Side-chain replacements in a minibinder against YfiY

The target is the putative siderophore-binding lipoprotein YfiY.

Target sequence: MLRSLTLAVLSLSAAAAVAQDYPLTVEHAFGQTTLDARPERIASVGWANHEVPLALGVVPVGFAMANWGDDDGDGLLPWVTARLDELDAETPVLFDEGDGVDFEAVAATDPDVILAAYSGISRTDYETLSQIAPVIAYPEAAWTTTWREMIRQNALGIGMAEEGDQLIETLEARIDDAVAEHPELKGETGMFVTHLDPRDLSTIGFYASADQRVQFLQDLGMAIPQAVRTASEAGHYSGRISAERVDLFDDVDVVVTYGDRARLDEMKENPLIAQFPAIARDAVVLLGNDSIGTAANPTPLSLGYVLDDYLQMLSTAAAK

Starting binder sequence: MKEEFKKWLRNNAKNNPFTESISEETIDEWADILSGIFPDSSIDERLKEIKKEYKKLLKEYYR

In silico complex, binder last:
């Protein structure tokens, strides 16, 4: 009995054998952040950065409340609540980012590191947050960090880079297993339209390949149509095309967009939109301001939540 | 007034990936609406009510 407990302790020690050397330098869009020691008190701002420490078994001291997809108003998405319950953790301090980063609330948590790898922070925000603690900013640009980069960047910032790599591999295996059940999606083209508003249809806006929503469609085995490819090759994160040029969308098999059935039906009455072939066929995945619609912009904890449902929604749309 | 609401709306919209692409034209329209509901220019004093109205605007926009 006592020897078995000793072996369990040694197993825990072996799991911690891969540690970061300090000082550690993390590269990002604003330059470099240097950490002198492994952080103990983790805060996060922006979107879903707290999911990385949570996935790795570390509870942050505070993080940004969900300001999307949270109908209850409790500030937590279902996969975050579920993970906190698994860790037997109480809800940490939640930051209200309704009028920007709440620098005072962040400072009050006394963090050792601030995670912002998926965020809209400006250089001024970065500099202000840096007066509180080292900031792990996005690698390239605001709102362009993929779920893989989110894991790599944030896991590096909390001294768990190898565990982050293992998490990516685990999630990639989950994606592969789910995709294998939907061979009908292979080669179908998907276009993520940012919003269709019947009161303003002068242009059709869409995300380009650098946006993780489009990369997630590609992870799910879909191809991108020419309009998306053109915007992506021009180095853009999004594109806009005049609604009078819906003929440029003839190679779109599936449209993904935010909205509900009533809104889509209203928009199909518009003569220009009626000519968008995928929309005319009803080959549309509609994403609400709800948990599934939110998780279609994937995060480390939301991937497992959304995969089966999203693939089924895409498959149903592709069959139209 | 309207310019204060536009600033508040821009800051709020830029804070998550689902609203960061909302156009300036929409921001201007929503600022007009909020200015009409809250003619008093103190956003801080009415923040809770303003957030409720903003959530209604988002719900209609994305419905």
């Amino acid at each position: 009995m006592l020897r078995s407990l000793t072996l369990a302790v040694l197993s825990l020690s072996a799991a911690a054998a891969v540690a970061q050397d300090y000082p550690l330098t993390v590269e990002h869009a604003f330059g470099q952040t240097t950490l002198d020691a492994r952080p103990e008190r983790i805060a996060s701002v922006g979107w879903a950065n707290h999911e990385v420490p949570l996935a790795l078994g570390v509870v942050p001291v505070g993080f940004a409340m969900a300001n999307w997809g949270d109908d209850d108003g409790d500030g937590l998405l279902p996969w975050v609540t579920a993970r906190l319950d698994e860790l037997d953790a109480e809800t940490p301090v939640l930051f209200d980012e309704g009028d920007g980063v709440d620098f005072e609330a962040v400072a009050a948590t006394d963090p050792d590191v601030i995670l912002a790898a998926y965020s809209g922070i400006s250089r001024t925000d970065y500099e202000t947050l840096s007066q509180i603690a080292p900031v792990i900013a996005y690698p390239e640009a605001a709102w362009t960090t993929t779920w893989r980069e989110m894991i790599r960047q944030n896991a590096l910032g909390i001294g768990m880079a190898e565990e982050g790599d293992q998490l990516i591999e685990t999630l990639e295996a989950r994606i592969d297993d789910a995709v294998a059940e939907h061979p009908e999606l292979k080669g179908e083209t998907g276009m993520f339209v940012t919003h269709l508003d019947p009161r303003d249809l002068s242009t059709i806006g869409f995300y380009a390949s650098a946006d993780q929503r489009v990369q997630f469609l590609q992870d799910l085995g879909m191809a991108i149509p020419q309009a998306v490819r053109t915007a992506s090759e021009a180095g853009h994160y999004s594109g806009r095309i005049s609604a009078e040029r819906v003929d440029l969308f003839d190679d779109v098999d599936v449209v993904v967009t935010y909205g509900d059935r009533a809104r889509l039906d209203e928009m199909k009455e518009n003569p220009l939109i009626a000519q968008f072939p995928a929309i005319a066929r009803d080959a549309v995945v509609l994403l609400g301001n709800d948990s599934i619609g939110t998780a279609a912009n994937p995060t480390p904890l939301s991937l497992g939540y959304v995969l089966d449902d999203y693939l089924q929604m895409l498959s149903t749309a592709a069959a139209k | 007034m309207k310019e204060e609401f536009k600033k508040w709306l821009r800051n709020n919209a830029k804070n998550n990936p689902f609203t960061e692409s909302i156009s300036e034209e929409t921001i201007d329209e929503w600022a007009d609406i909020l200015s009409g509901i809250f003619p008093d220019s103190s956003i801080d004093e009415r923040l809770k009510e303003i957030k409720k109205e903003y959530k209604k605007l988002l719900k209609e926009y994305y419905r």

Every structure and binding outcome here comes from computation, not from experiment.

Problem: The binder's loop residue E20 rests against target W143. What does E20A do?

Solution: The modelled interface improves, and this mutant becomes the current lead. Alanine keeps the W143 contact, suggesting that a long, charged side chain is unnecessary here. Elsewhere, binder K51 switches its salt bridge from target D96 to D99.

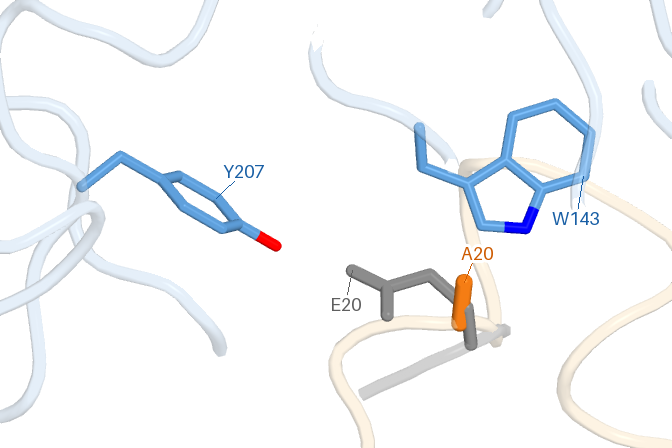
E20A beside target W143 and Y207, with the old side chain gray, the new one orange and target residues blue. The close-ups each come from a single predicted structure, whose polar contacts are dashed; the description keeps to bonds found in a majority of the models.

Problem: I43, in the binder's third helix, has no lasting contact with the target. How does I43V fare?

Solution: Predicted binding is essentially unchanged, and the current lead stays. Valine makes no steady contact either.

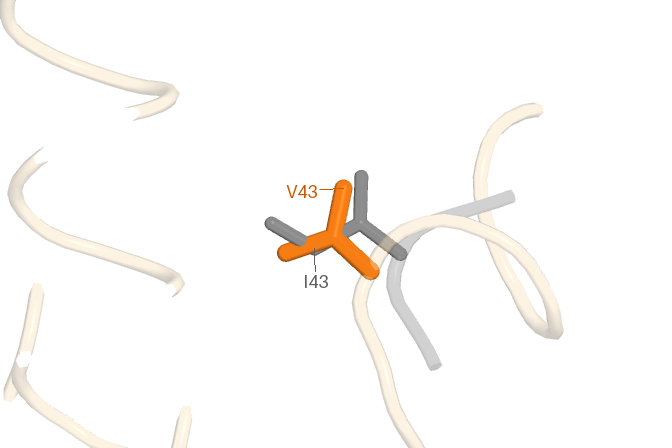
I43V, with no target residue near enough to draw.

Problem: Binder N11 hydrogen-bonds to the backbone of target D99. K14 forms a salt bridge with target D125 and a backbone hydrogen bond to W143, while S21 lies against target Y207 and hydrogen-bonds to it. What follows from N11R, K14R and S21A?

Solution: The predicted effect is positive, and all three are carried forward. R11 and R14 preserve the hydrogen bonds, but the D125 bridge goes, and A21 only grazes Y207 and its neighbors. These contacts do not explain the gain, and no single replacement can be credited.

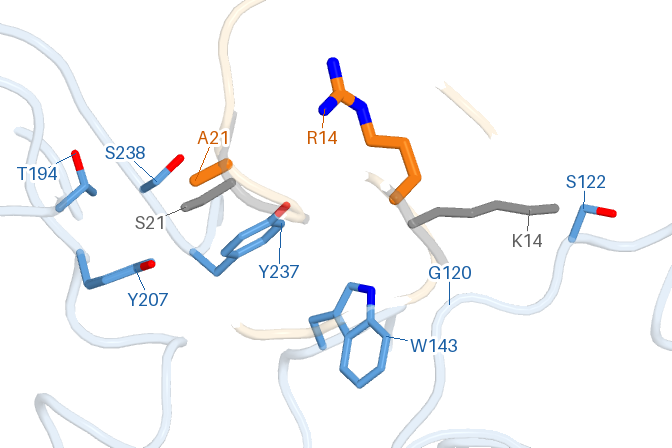
K14R and S21A near target W143, T194, Y207 and Y237.

Problem: Binder P17 nestles against target W47, Y118 and W143, its backbone hydrogen-bonding to R213. R14 bonds through its backbone to W143, and R63 pairs backbones with target D260, near R263. What about R14K, P17K and R63E?

Solution: The modelled interface deteriorates sharply, and the binder cannot be placed reliably. P17K is a plausible cause, since it brings positive charge into an aromatic pocket beside R213, though the other replacements may contribute.

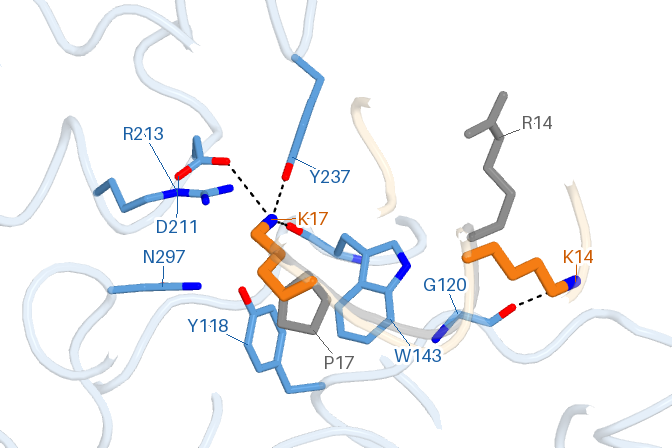
P17K and R14K near target Y118, W143 and R213.

Problem: K55, in the binder's third helix, makes no steady target contact. Does K55R matter?

Solution: The predicted effect is neutral, so K55 stays. Arginine keeps the charge and likewise finds no partner.

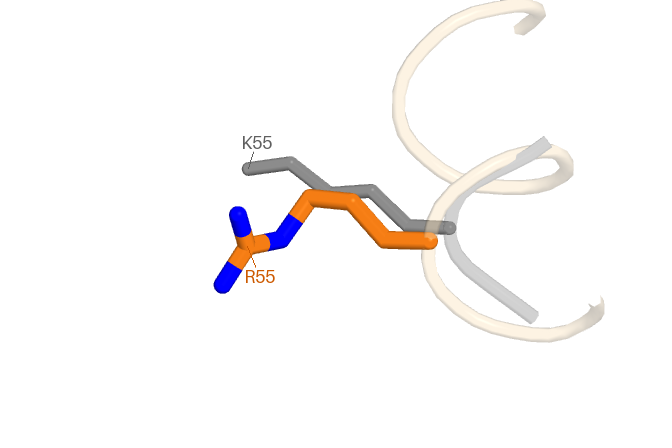
K55R, with no target residue within drawing range.

Problem: Binder F18 sits among target W47, W68, Y258, T294 and N297. N12 hydrogen-bonds to the backbone of target G98, and R14 to W143. What happens with N12D, R14L and F18D?

Solution: Predicted binding is much weaker, with no dependable binding arrangement. Burying aspartate among aromatic rings is probably costly, and D12 might repel target D99, but this mutant cannot separate the effects.

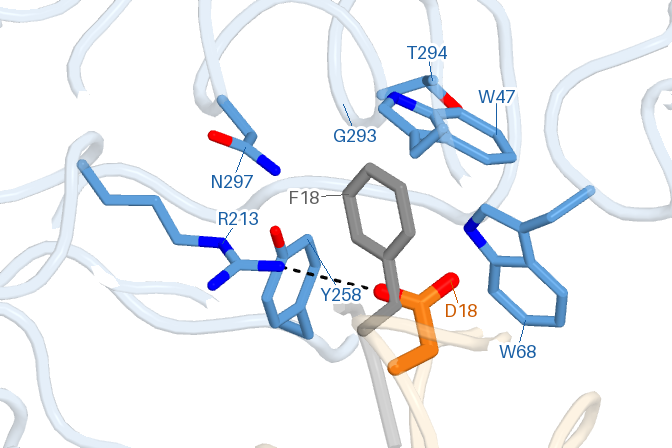
F18D among target W47, W68, Y258 and N297.

Problem: Binder W8 brushes target D99, N12 hydrogen-bonds to the G98 backbone, and K51 forms a salt bridge with target D96 in the current lead. How do W8L, N12M and K51E fare?

Solution: The combination is expected to enhance affinity and becomes the current lead. L8 still brushes D99, and M12 now rests against it. E51 gives up the salt bridge and sits near the like-charged D99. The methionine's packing may outweigh that cost, but no replacement is tested alone.

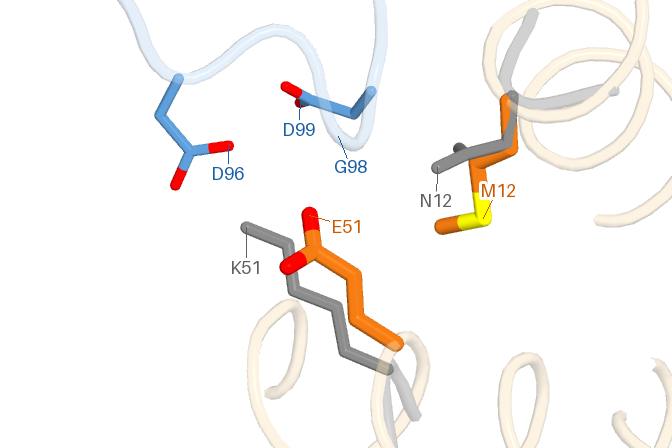
N12M and K51E near target D96, G98 and D99.

Problem: Binder N15 hydrogen-bonds to target E97, while P17 and F18 occupy neighboring aromatic pockets around target W47. What do N15F, P17R and F18V do?

Solution: The predicted effect is strongly negative, and no trustworthy complex emerges. Each could contribute: phenylalanine lacks asparagine's hydrogen-bonding group, arginine brings like charge toward target R213, and valine may underfill the F18 pocket.

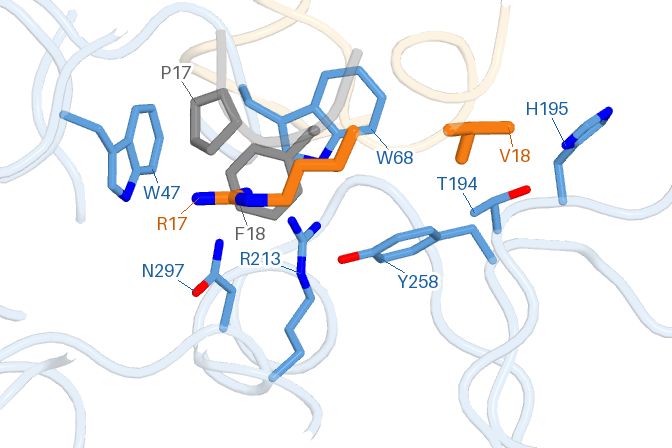
F18V and P17R, overlaid on the earlier design's pose, near target W47, W68, R213 and Y258.

Problem: Binder F18 fills the pocket by target W47 and W68. E60 forms a salt bridge and a backbone hydrogen bond with target R263, and Y61 lies against target H195, hydrogen-bonding to it. What results from F18M, E60Y and Y61W?

Solution: Predicted binding is weaker. M18 keeps most of the pocket contacts but misses T294, Y60 retains only the backbone bond, and W61 leaves H195. Binder A20 also loses the backbone hydrogen bond it makes to target Y237 in the current lead. The cost may be spread across these losses.

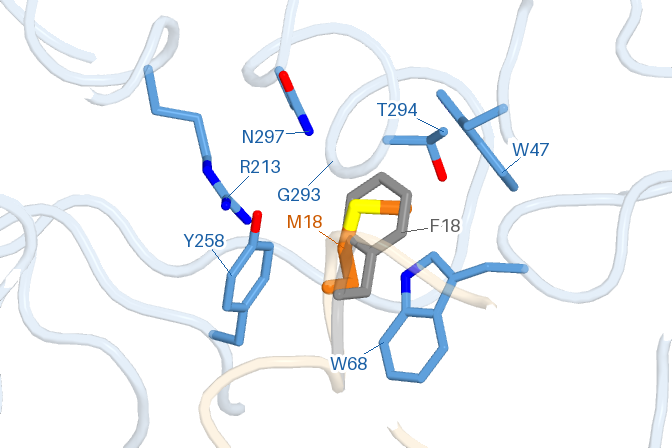
F18M among target W47, W68, Y258 and T294.

Problem: Binder R14 and A20 both touch target W143, A20 also bonds to Y237, and A21 rests on target Y207. What about R14F, A20R and A21V?

Solution: The modelled interface deteriorates. F14 gains packing against G120, A142 and W143, and V21 reaches T194. R20 forms a salt bridge with target D211, but approaches the positive R213 and lacks the backbone bond to Y237. Repulsion or crowding may offset the added contacts.

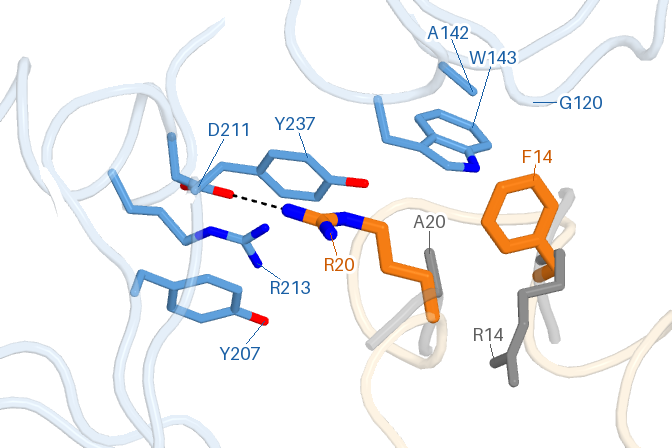
A20R and R14F near target W143, D211, R213 and Y237.

Problem: Binder P17 touches target W47, Y118 and W143, with a backbone hydrogen bond to R213. What does P17I do?

Solution: Predicted binding holds about level, and the current lead keeps proline. Isoleucine preserves all these contacts, suggesting that another compact, nonpolar side chain can serve here.

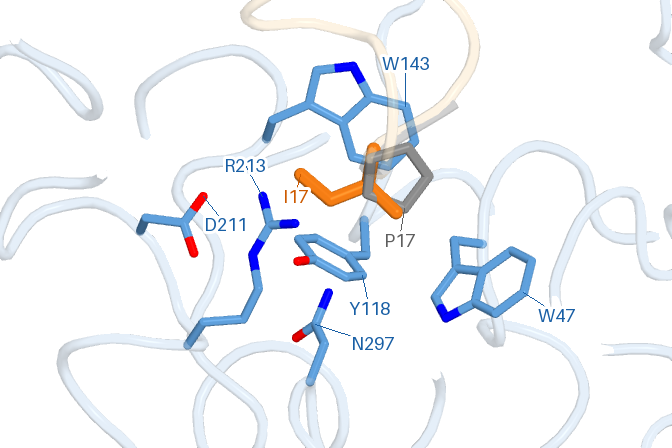
P17I among target W47, Y118, W143 and R213.

Problem: The binder's loop residue S23 only skims target R240. How does S23M fare?

Solution: It is expected to reduce affinity greatly. Methionine finds no steady partner. Although binder N15 gains contacts, the backbone hydrogen bonds from binder R14, P17 and A20 to target W143, R213 and Y237 disappear. Serine may therefore help shape the binding loop.

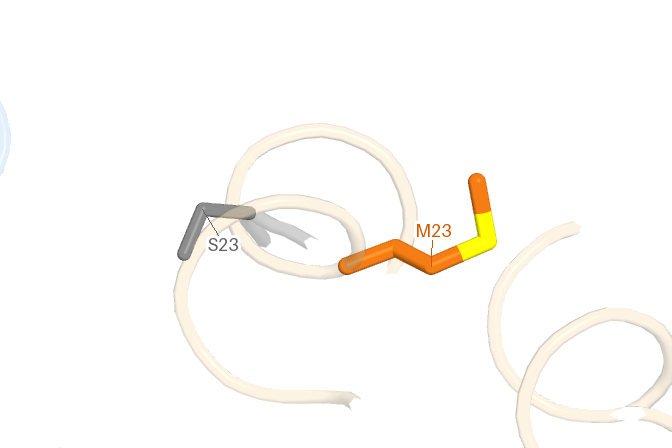
S23M, with the old binder overlaid on the new pose and no target residue near enough to draw.

Problem: Starting again from binder S23, at the edge of target R240, what does S23A do?

Solution: The predicted effect is negative, though milder than with methionine. A23 makes no lasting contact. Binder R14 gains a salt bridge to target D125, but P17 and A20 lose their backbone bonds and T19 leaves target W68. Since a small replacement also disturbs the loop, serine's hydroxyl probably matters.

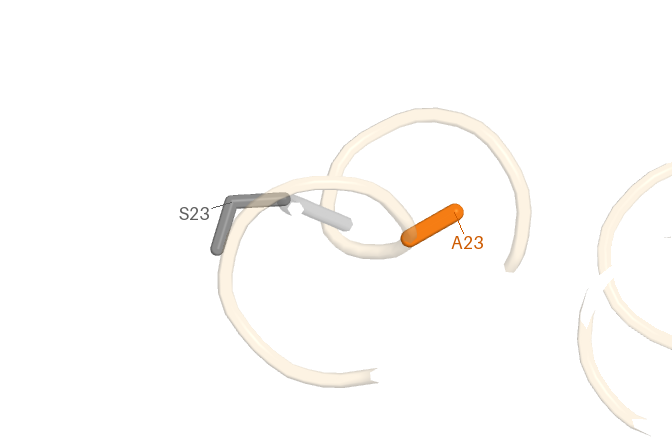
S23A, with the old binder superposed on the new pose and no target residue in drawing range.

Problem: Binder L8 brushes target D99, R14 bonds through its backbone to W143, and P17 sits against W47, Y118 and W143. What follows from L8A, R14F and P17Y?

Solution: Predicted binding is far weaker, and the binder's placement is uncertain. An earlier mutant carrying F14 still formed a modelled complex, so suspicion falls on tyrosine overfilling the proline pocket, although L8A is not cleared.

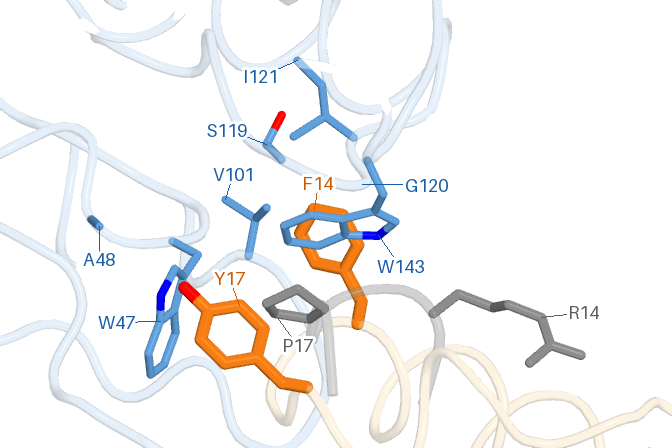
P17Y and R14F, overlaid on the earlier design's pose, near target W47, G120 and W143.

Problem: Binder N16 hydrogen-bonds to target N67. What happens with N16Y?

Solution: The modelled interface deteriorates. Tyrosine keeps a hydrogen bond to N67 and adds packing against W47 and N67, but binder A20 loses its bond to target Y237. The larger ring may nudge the loop out of position.

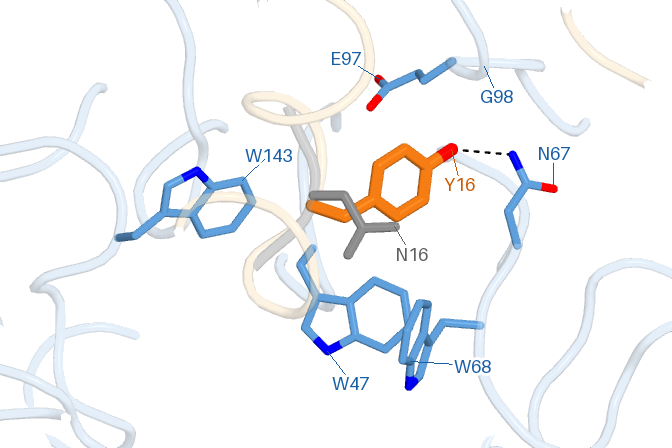
N16Y near target W47, N67 and W68.

Problem: Binder P17 lies in the pocket of target W47, Y118 and W143 and bonds to R213. How does P17F fare?

Solution: This replacement is expected to reduce affinity severely. Phenylalanine touches more of the target, including N297, but loses the backbone bond to R213. Binder F18, T19 and A20 also lose contacts with target N297, W68 and Y237, respectively. Given that isoleucine is tolerated, the ring is probably too bulky.

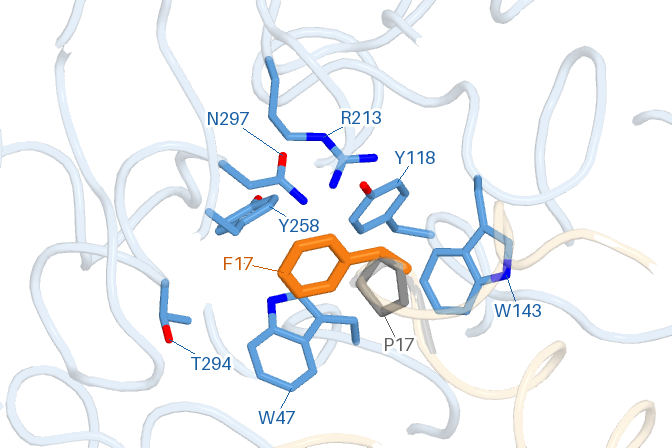
P17F among target W47, Y118, W143, R213 and N297.

Problem: Binder N16 hydrogen-bonds to target N67, A20 contacts W143 and Y237, and Y62 rests against target W68, H195 and Y258. What do N16E, A20K and Y62F do?

Solution: The predicted effect is heavily negative, with no reliable placement of the binder. E16 puts negative charge near the target's acidic loop around E97, K20 may be repelled by R213, and F62 lacks a hydroxyl. Which matters most is unresolved.

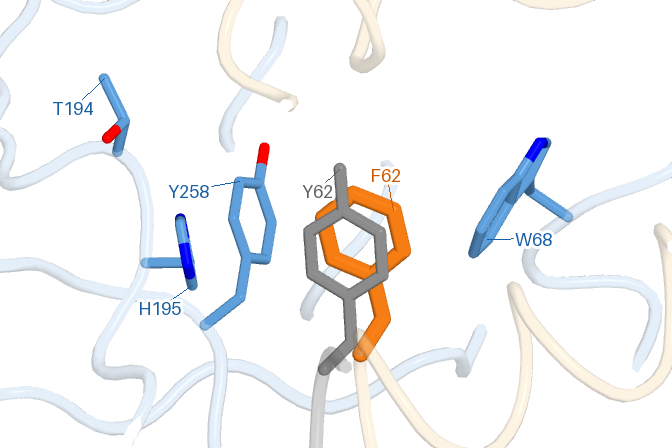
Y62F beside target W68, H195 and Y258.

The best design overall is the current lead, carrying W8L, N11R, N12M, K14R, E20A, S21A and K51E. Its interface is confidently modelled, and its predicted binding is far stronger than that of the starting binder.

Final binder sequence: MKEEFKKLLRRMARNNPFTAAISEETIDEWADILSGIFPDSSIDERLKEIEKEYKKLLKEYYR

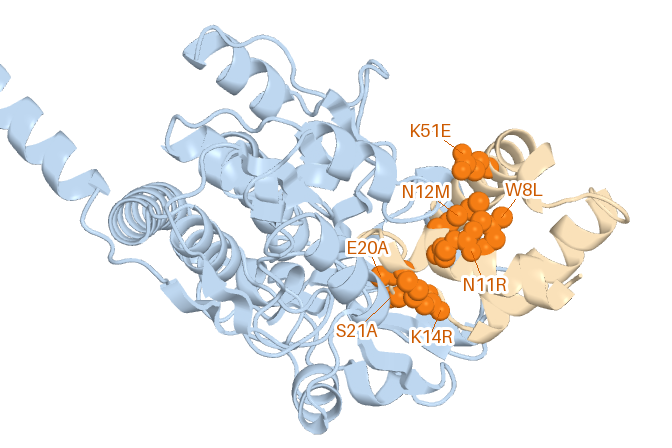
The final complex, with the target pale blue, the binder pale orange and side chains that differ from the start as orange spheres.

The predictions favor a binder whose loop fits closely into YfiY's aromatic surface. Binder position 17 suits proline or isoleucine against target W47, Y118 and W143. Position 18 does best with phenylalanine among W47, W68 and Y258, although its alternatives appear only in combinations. Alanine suits positions 20 and 21, asparagine 16 and serine 23, apparently helping the loop keep its backbone hydrogen bonds to target R213 and Y237.

On either side, the favored design sets binder R11, M12 and N15 against the target's E97 to D99 loop, and binder E60, Y61, Y62 and R63 against target R263, H195, Y258 and D260, respectively. The predictions argue against aromatic rings at binder positions 16 and 17, against replacing S23 and, less certainly, against charges at 16, 17, 18 and 20. Extra contacts bring no predicted gain here when they come at the expense of the loop's backbone bonds.